# Side-chain chemistry of a minibinder against a Pseudomonas Tir protein

A binder to an exposed helix has to cover its hydrophobic side chains while accommodating the charged ones that surround them. The target, the molecular chaperone Tir from Pseudomonas, posed this problem with a surface where leucine, valine and phenylalanine lay among arginines and acidic residues. All structures and binding effects described here were computed rather than measured, and they may be mistaken.

Target sequence: MPVFISYRHPDRLDAFVINERLKLEGINTCLELFDPQARQTTDDICTLFNTNINACTHMITVLGQGGGDEWWIPFSLGSATQLNRRLAFYQCEGSQPGYLERWPTLTRREHIDLFVSAYHDEQTFRRAISKDAAETNRNNAEFFHTDLKARLRRGF

Starting binder sequence: NVIREIRELAKRAREKLDYLMENEKELSEKEKNKIREEIIDLIIQILDLLEDAYYELKSSGDDDESYAEDLEEIKDDLESIFMEFRRFVRS

In silico complex, binder last:
Amino acid sequence: MPVFISYRHPDRLDAFVINERLKLEGINTCLELFDPQARQTTDDICTLFNTNINACTHMITVLGQGGGDEWWIPFSLGSATQLNRRLAFYQCEGSQPGYLERWPTLTRREHIDLFVSAYHDEQTFRRAISKDAAETNRNNAEFFHTDLKARLRRGF
Amino acid sequence: NVIREIRELAKRAREKLDYLMENEKELSEKEKNKIREEIIDLIIQILDLLEDAYYELKSSGDDDESYAEDLEEIKDDLESIFMEFRRFVRS
């Protein structure tokens, strides 16, 4: 169940911390930098998102101050939701567009522990039910989002 | 002073990283993972303090060049720690 971590250059330290924290818990990750201003064309960005969304079951989008207005955020959400990927945003500073409230947002650095807990509970649940049903995968994604939102609201 | 606190935490993180690299063959996987977790926890504390410090800098305007330079130096040092850490555990 690999976790795709997307970040912009200014957010790299937080993205690195998330990546290492997940690896310490035995979670496989794909950590990718997106740089819209100099080195990546629109085609490059689309390809990188589609490749990693296809390879992973979870996606964490790291947003910093001034983040959240990038065109690829709604693009990636369309691709990830179609494939029933589990989504979370990580944003300790600034504000995000209101439409992102549908998915969980980690607003403090310690919230990564709540993501890990929700991830492990989902992993256990998958092994107990069925790993081959598309309907089960859709339901598991909705359960993950609802569960993680509840953990974030109550703090445990 | 927040700059001094950040520098002390970064020094501790660097010392733990050096210890981990110097004693890799003698440490168990459990011991190595505990030290890695301690390094990450120190870095998280530094990131929280940096966030507060940058907020303070913005509130005071852009005129405090010495304070801003100290913060940028700390970010470079922290990135250096991460680059060494990632290279060490990349296998």

The 91-residue binder met the target through its second and third helices. These covered the target's helical stretch from Arg12 to Leu24 and reached its Arg109 and the loop residues Gln65 and Glu93. Each trial edited the current lead, initially the starting design, and was judged against it.

## L47F and E51K

Both edits fell in binder helix 2, where Leu47 rested against the target's Leu13, Asp14 and Arg109, and Glu51 formed a salt bridge with Arg109 while lying against the like-charged Glu93. The variant was predicted to bind far more weakly and was discarded. No reliable binding arrangement emerged. Lysine may have repelled Arg109, or phenylalanine may have crowded the interface, but the paired edits could not be separated.

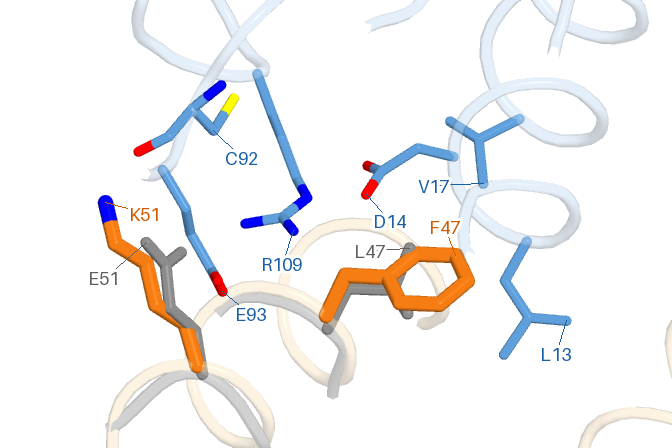
L47F and E51K overlaid on the earlier pose near target Leu13, Asp14, Glu93 and Arg109, with old side chains gray, new ones orange and target residues blue. In every panel, a dashed line is a polar contact in that particular model; the description keeps to bonds found in a majority of the models.

## I44W

This edit replaced Ile44 of helix 2, which touched the target's Val17 and Arg109. It was expected to hurt binding and was not kept. Tryptophan retained both neighbours and reached target Arg21 and Ile112, while binder Phe82 gained contact with target Glu20. The wider contacts did not explain the result, although the large, rigid ring may have fitted less comfortably than isoleucine.

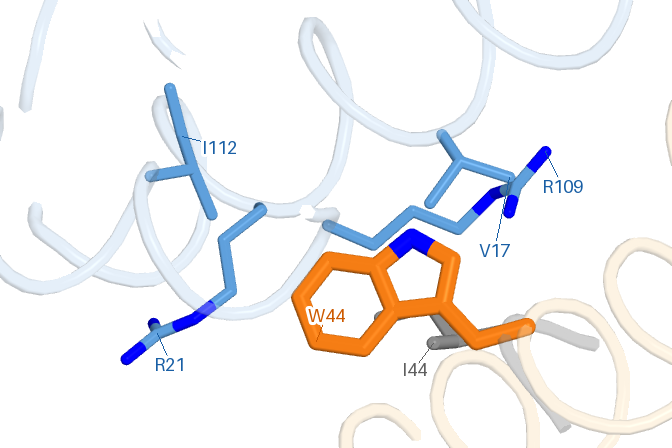
I44W beside target Val17, Arg21, Arg109 and Ile112.

## R36I and F82H

Before these edits, Arg36 in helix 2 lay against target Leu24, and Phe82 in helix 3 covered target Phe16 and Val17. Together the substitutions were predicted to be highly damaging, and the lead stood. The variant could not be placed on the target with confidence. A polar histidine plausibly suited the hydrophobic patch poorly, though the shorter side chain at position 36 could also have been responsible.

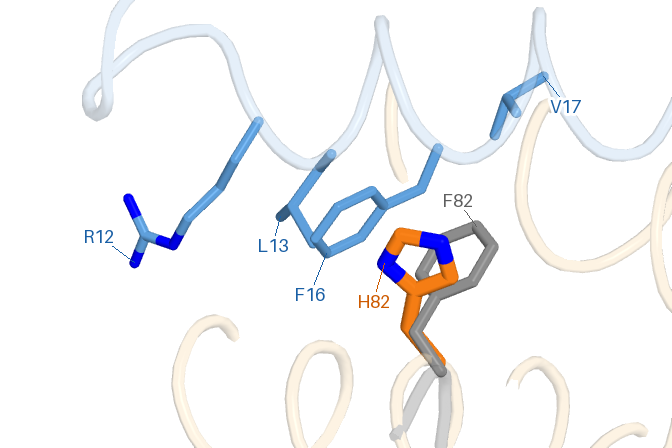
F82H overlaid on the earlier pose near target Leu13, Phe16 and Val17.

## N33Y

Asn33, in helix 2, touched target Leu24 at one end of the interface. With tyrosine there, the design was a better predicted binder and became the current lead. Tyr33 lay against Leu24 and Glu25 and hydrogen-bonded to the latter. Elsewhere, binder Ile40, Lys75 and Phe82 gained contacts with target Arg21, Leu13 and Glu20, respectively. Tyrosine probably suited this mixed surface because its ring could cover a leucine while its hydroxyl reached a carboxylate.

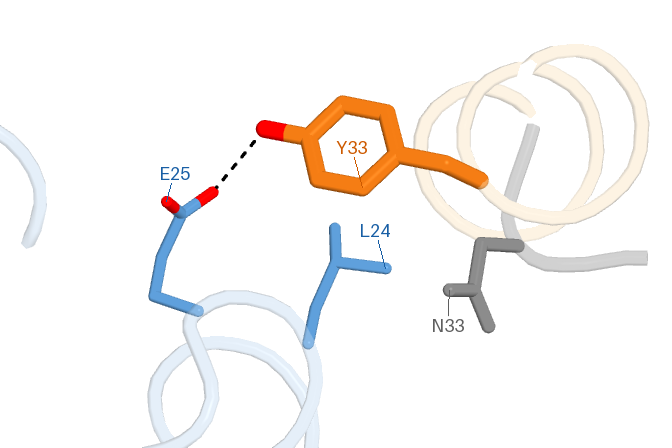
N33Y beside target Leu24 and Glu25.

## Y55R

Tyr55 of helix 2 had no consistent contact with the target. Arginine left predicted binding essentially unchanged and was not adopted. It did form a salt bridge with target Glu93, but an exposed ion pair may gain little once the costs of shedding water and restraining a long side chain are paid.

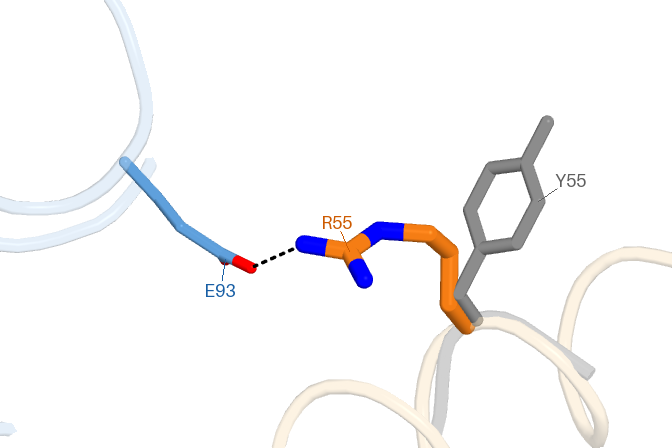
Y55R beside target Glu93.

## R90W

Near the end of helix 3, Arg90 sat close to the like-charged target Lys23. The tryptophan variant was a much poorer predicted binder and was set aside. Its ring lay against Lys23, while binder Ile40 lost contact with target Arg21. These changes did not account for so large an effect, and removing an apparent repulsion was not enough to improve the prediction.

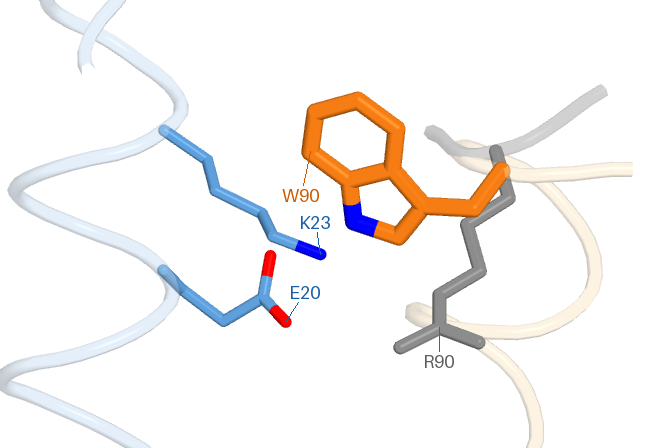
R90W near target Glu20 and Lys23.

## E69R

This edit reversed the charge of Glu69, a helix 3 residue with no lasting target contact. It was predicted to be tolerated without benefit, so the lead was unchanged. Arginine likewise engaged nothing on the target, which probably explained the neutral result.

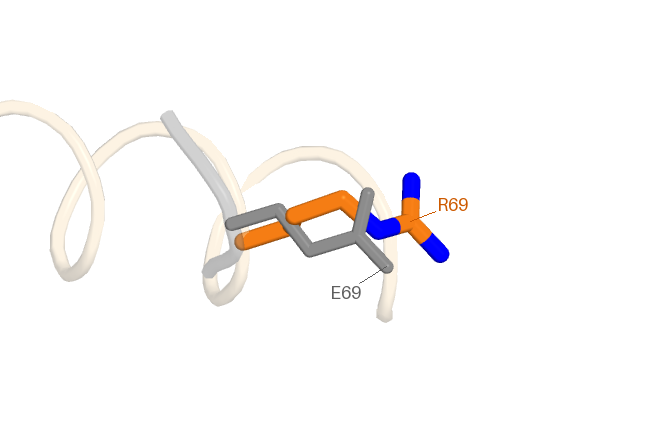
E69R, with no target residue near enough to be drawn.

## F85Y and R86T

Phe85 and Arg86, neighbours in helix 3, both touched target Glu20, and the arginine formed a salt bridge with it. The double edit made little difference to predicted binding and was not carried forward. Tyr85 stayed against Glu20, whereas Thr86 only grazed it. Binder Tyr33 lost its hydrogen bond to target Glu25, and binder Glu37 and Ile40 lost contact with target Leu24 and Arg21, respectively. The salt bridge thus appeared dispensable, unless the new tyrosine compensated for it.

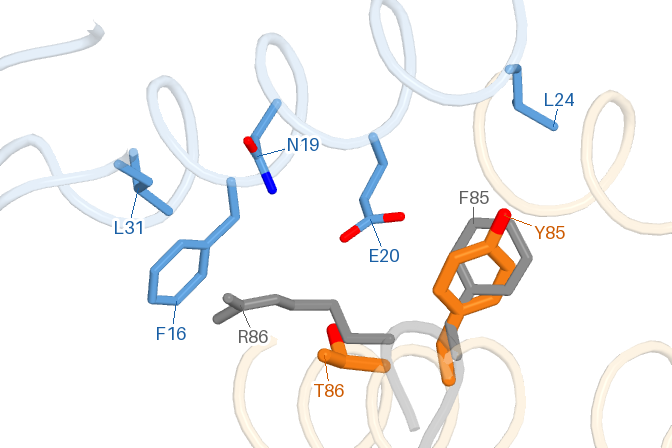
F85Y and R86T near target Phe16, Asn19, Glu20 and Leu24.

## E51L

Here Glu51 was edited alone, in its place in helix 2 between its salt-bridge partner, target Arg109, and the acidic target Glu93. Leucine was expected to hurt binding severely and was rejected. No dependable complex was obtained. The likely reason was that the pairing with Arg109 was worth more than relief from Glu93, and that a hydrocarbon side chain could satisfy neither charge.

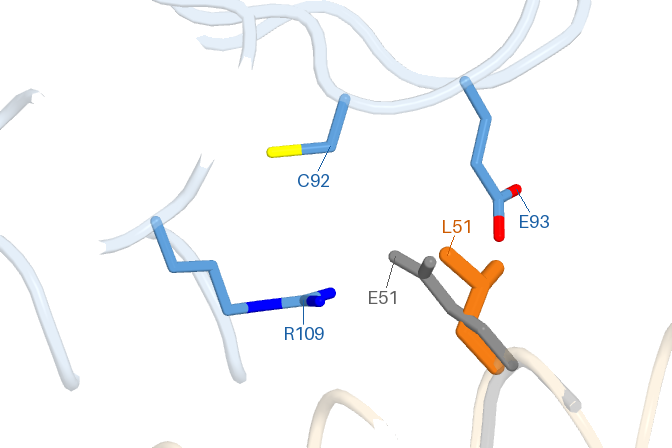
E51L overlaid on the earlier pose near target Cys92, Glu93 and Arg109.

## L78V

Leu78 in helix 3 rested on target Leu13. Shortening it to valine gave a design predicted to bind much more weakly, and leucine was retained. Valine made no stable target contact and the binder shifted. Binder Tyr33 lost its hydrogen bond to target Glu25, Ile40 left target Arg21, and Lys75 left target Leu13. Valine's shorter reach and lower helix propensity may both have unsettled the interface.

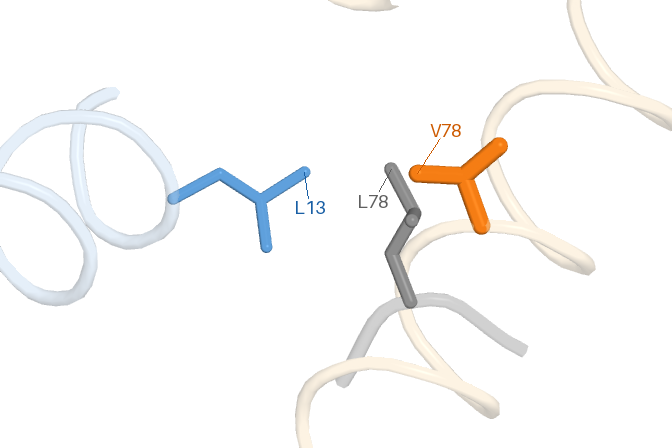
L78V beside target Leu13.

## K75E and L78V

These edits replaced Lys75 and Leu78, which lay about a turn apart in helix 3 and both touched target Leu13. The pair was predicted to be strongly damaging, leaving the lead in place. The binder found no convincing position on the target. Since L78V alone had carried a large penalty, the contribution of K75E remained unknown.

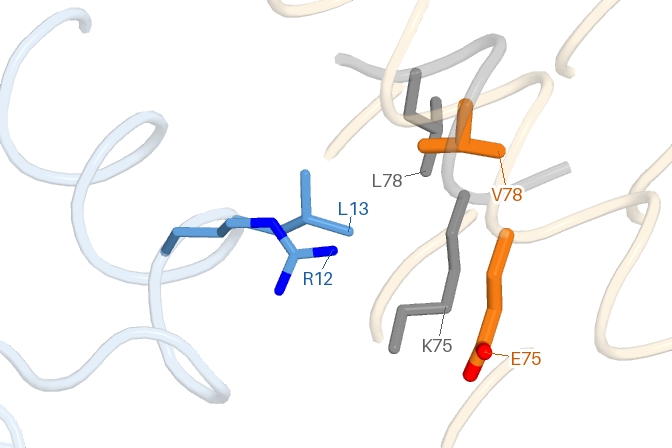
K75E and L78V near target Arg12 and Leu13.

## E51D and K58R

In helix 2 of the current lead, Glu51 still paired with target Arg109 and pressed against Glu93, while Lys58 no longer had a regular target contact. The edited design was predicted to bind more tightly and took over as the current lead. Asp51 kept the salt bridge and remained near Glu93, though it no longer pressed against it in this model. Arg58 lightly touched target Gln65. The shorter acid may have held Arg109 with less crowding, but neither edit was tested alone.

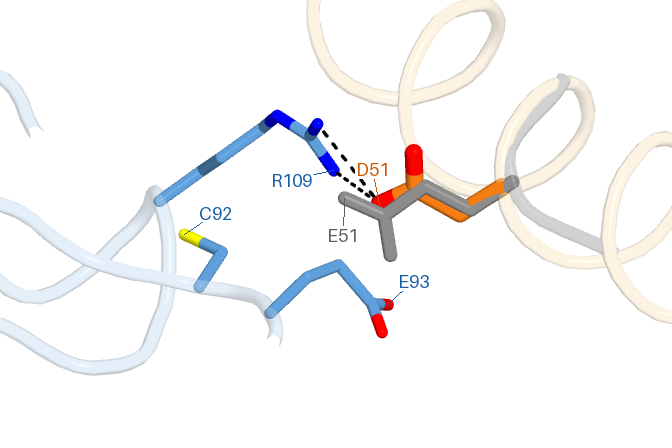
E51D near target Cys92, Glu93 and Arg109.

## E69R and R86M

Both edits lay in helix 3, where Glu69 had no persistent target contact and Arg86 now only brushed target Phe16, Asn19, Glu20 and Leu31. The result was a poorer predicted binder, and neither edit was kept. Arg69 remained unengaged, and Met86 settled against Phe16 and Glu20. Binder Arg90 came near the like-charged target Lys23, and binder Tyr33 lost its packing against target Glu25. These indirect changes may have mattered, but could not be assigned to either edit.

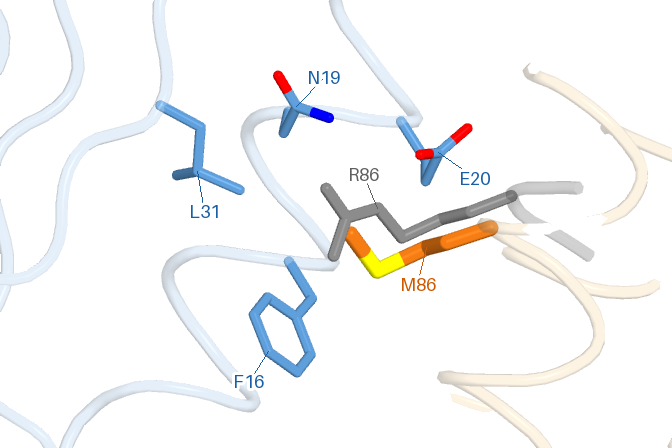
R86M near target Phe16, Asn19, Glu20 and Leu31.

## D52E and F82L

Asp52 in helix 2 made no consistent target contact, whereas Phe82 in helix 3 touched target Leu13, Phe16, Val17 and Glu20. This combination was predicted to be advantageous and became the current lead. Glu52 also stayed clear of the target, and Leu82 kept the hydrophobic partners while releasing Glu20. Binder Ile43 and Glu79 gained contact with target Val17 and Leu13, respectively, and binder Lys75 no longer lay near the like-charged target Arg12. A smaller side chain at 82 may have let the helices seat more closely, although glutamate's greater helix propensity at 52 could also have contributed.

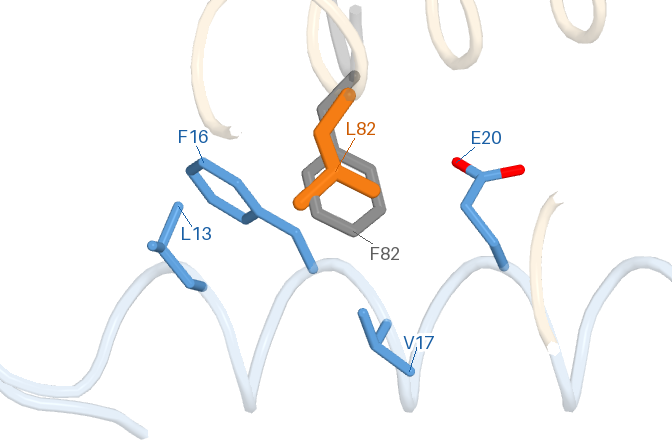
F82L beside target Leu13, Phe16, Val17 and Glu20.

## L47R and R58G

Within helix 2 of this lead, Leu47 touched target Leu13 and Arg109, and Arg58 hydrogen-bonded to target Gln65. Replacing both was expected to hurt binding greatly, so both were retained. The calculation gave no trustworthy placement. Arginine at 47 would put a positive charge beside Arg109, while glycine would remove the hydrogen bond and could loosen the helix. Either might have caused the loss.

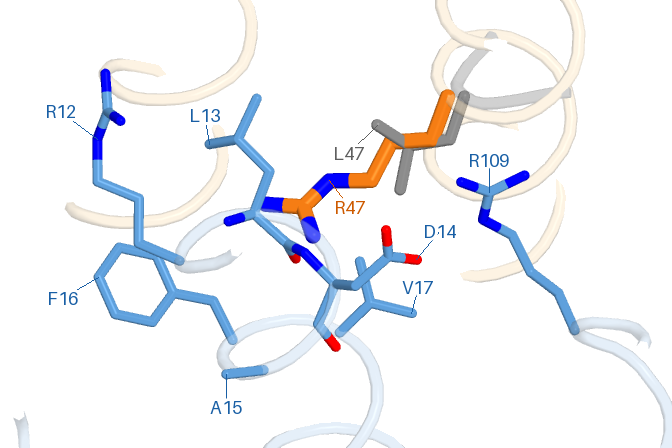
L47R overlaid on the earlier pose near target Leu13, Asp14, Val17 and Arg109.

## D51G

This edit removed the side chain of Asp51 in helix 2, which in the current lead bridged to target Arg109 and touched Glu93. The variant was predicted to bind far more weakly and was dropped. Glycine made no lasting contact, and the binder adopted a different orientation. Together with E51L, this suggested that the carboxylate helped to position the binder, although glycine may also have weakened the helix.

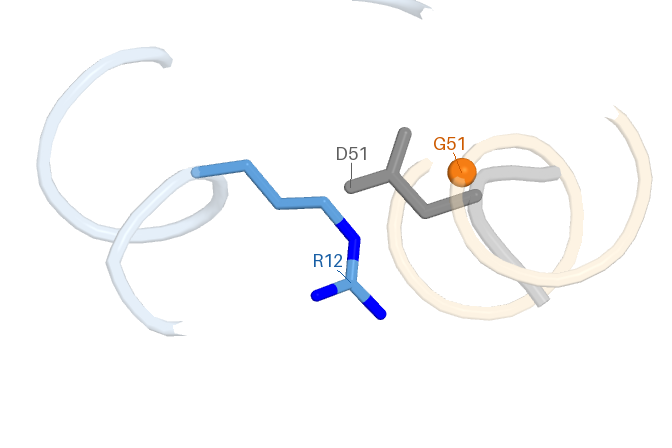
D51G near target Arg12, with the old binder overlaid on the new pose.

## R86M

Arg86 of helix 3, in slight contact with target Phe16, Asn19, Glu20 and Leu31, was now edited alone. Methionine was predicted to be tolerated, with no clear gain, and the lead was kept. Met86 lay against Phe16 and Glu20, perhaps merely exchanging weak peripheral contacts for others of similar value. Both E69R and R86M had therefore been neutral alone, though on different leads, leaving their joint penalty unexplained.

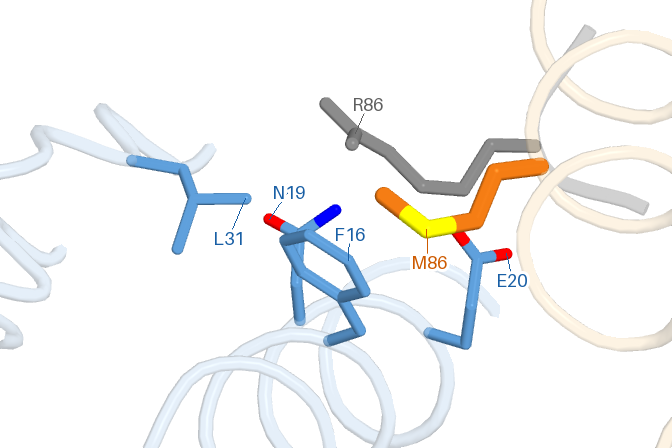
R86M beside target Phe16, Asn19, Glu20 and Leu31.

## The resulting design

The best design carried N33Y, E51D, D52E, K58R and F82L. It was a far better predicted binder than the starting design, and its interface was modelled with confidence.

Final binder sequence: NVIREIRELAKRAREKLDYLMENEKELSEKEKYKIREEIIDLIIQILDLLDEAYYELRSSGDDDESYAEDLEEIKDDLESILMEFRRFVRS

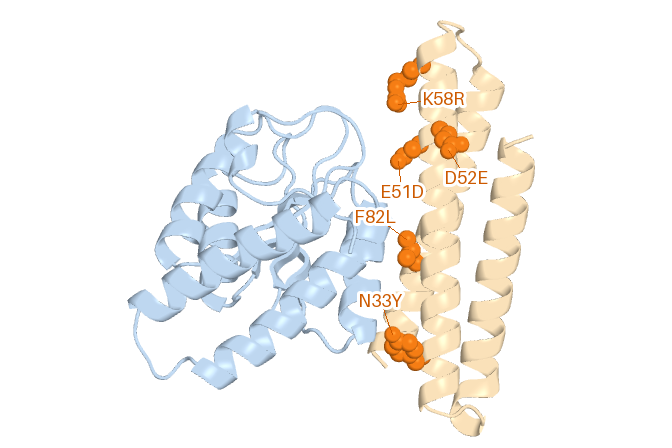
The final complex, with the target pale blue, the binder pale orange and the side chains that differ from the start as orange spheres.

## What the target asks of a binder

The predictions favored medium-sized aliphatic side chains over the target's Leu13, Phe16 and Val17, supplied by binder Ile43, Ile44, Leu47 and Leu82. They also favored leucine at binder position 78, although it was not among the final model's direct contacts. Tryptophan at 44 and valine at 78 were each disfavored. Phenylalanine or arginine at 47 and histidine at 82 appeared only in unfavorable pairs, so the case against them was less certain.

Around this core, the predictions favored an acid at binder position 51 facing target Arg109, despite the nearby Glu93, and argued against leucine or glycine there. Tyrosine at 33 suited target Leu24 and Glu25, and Arg58 reached target Gln65, though its separate value was unknown. The salt bridges from binder Asp48 to target Arg109 and from binder Glu79 to target Arg12 were present but untested. Editing binder positions 55, 69, 85 and 86 brought no predicted gain, and tryptophan at 90 was strongly disfavored. Overall, the predictions favored a well-fitted hydrophobic core and a preserved pairing with Arg109 over simply adding contacts.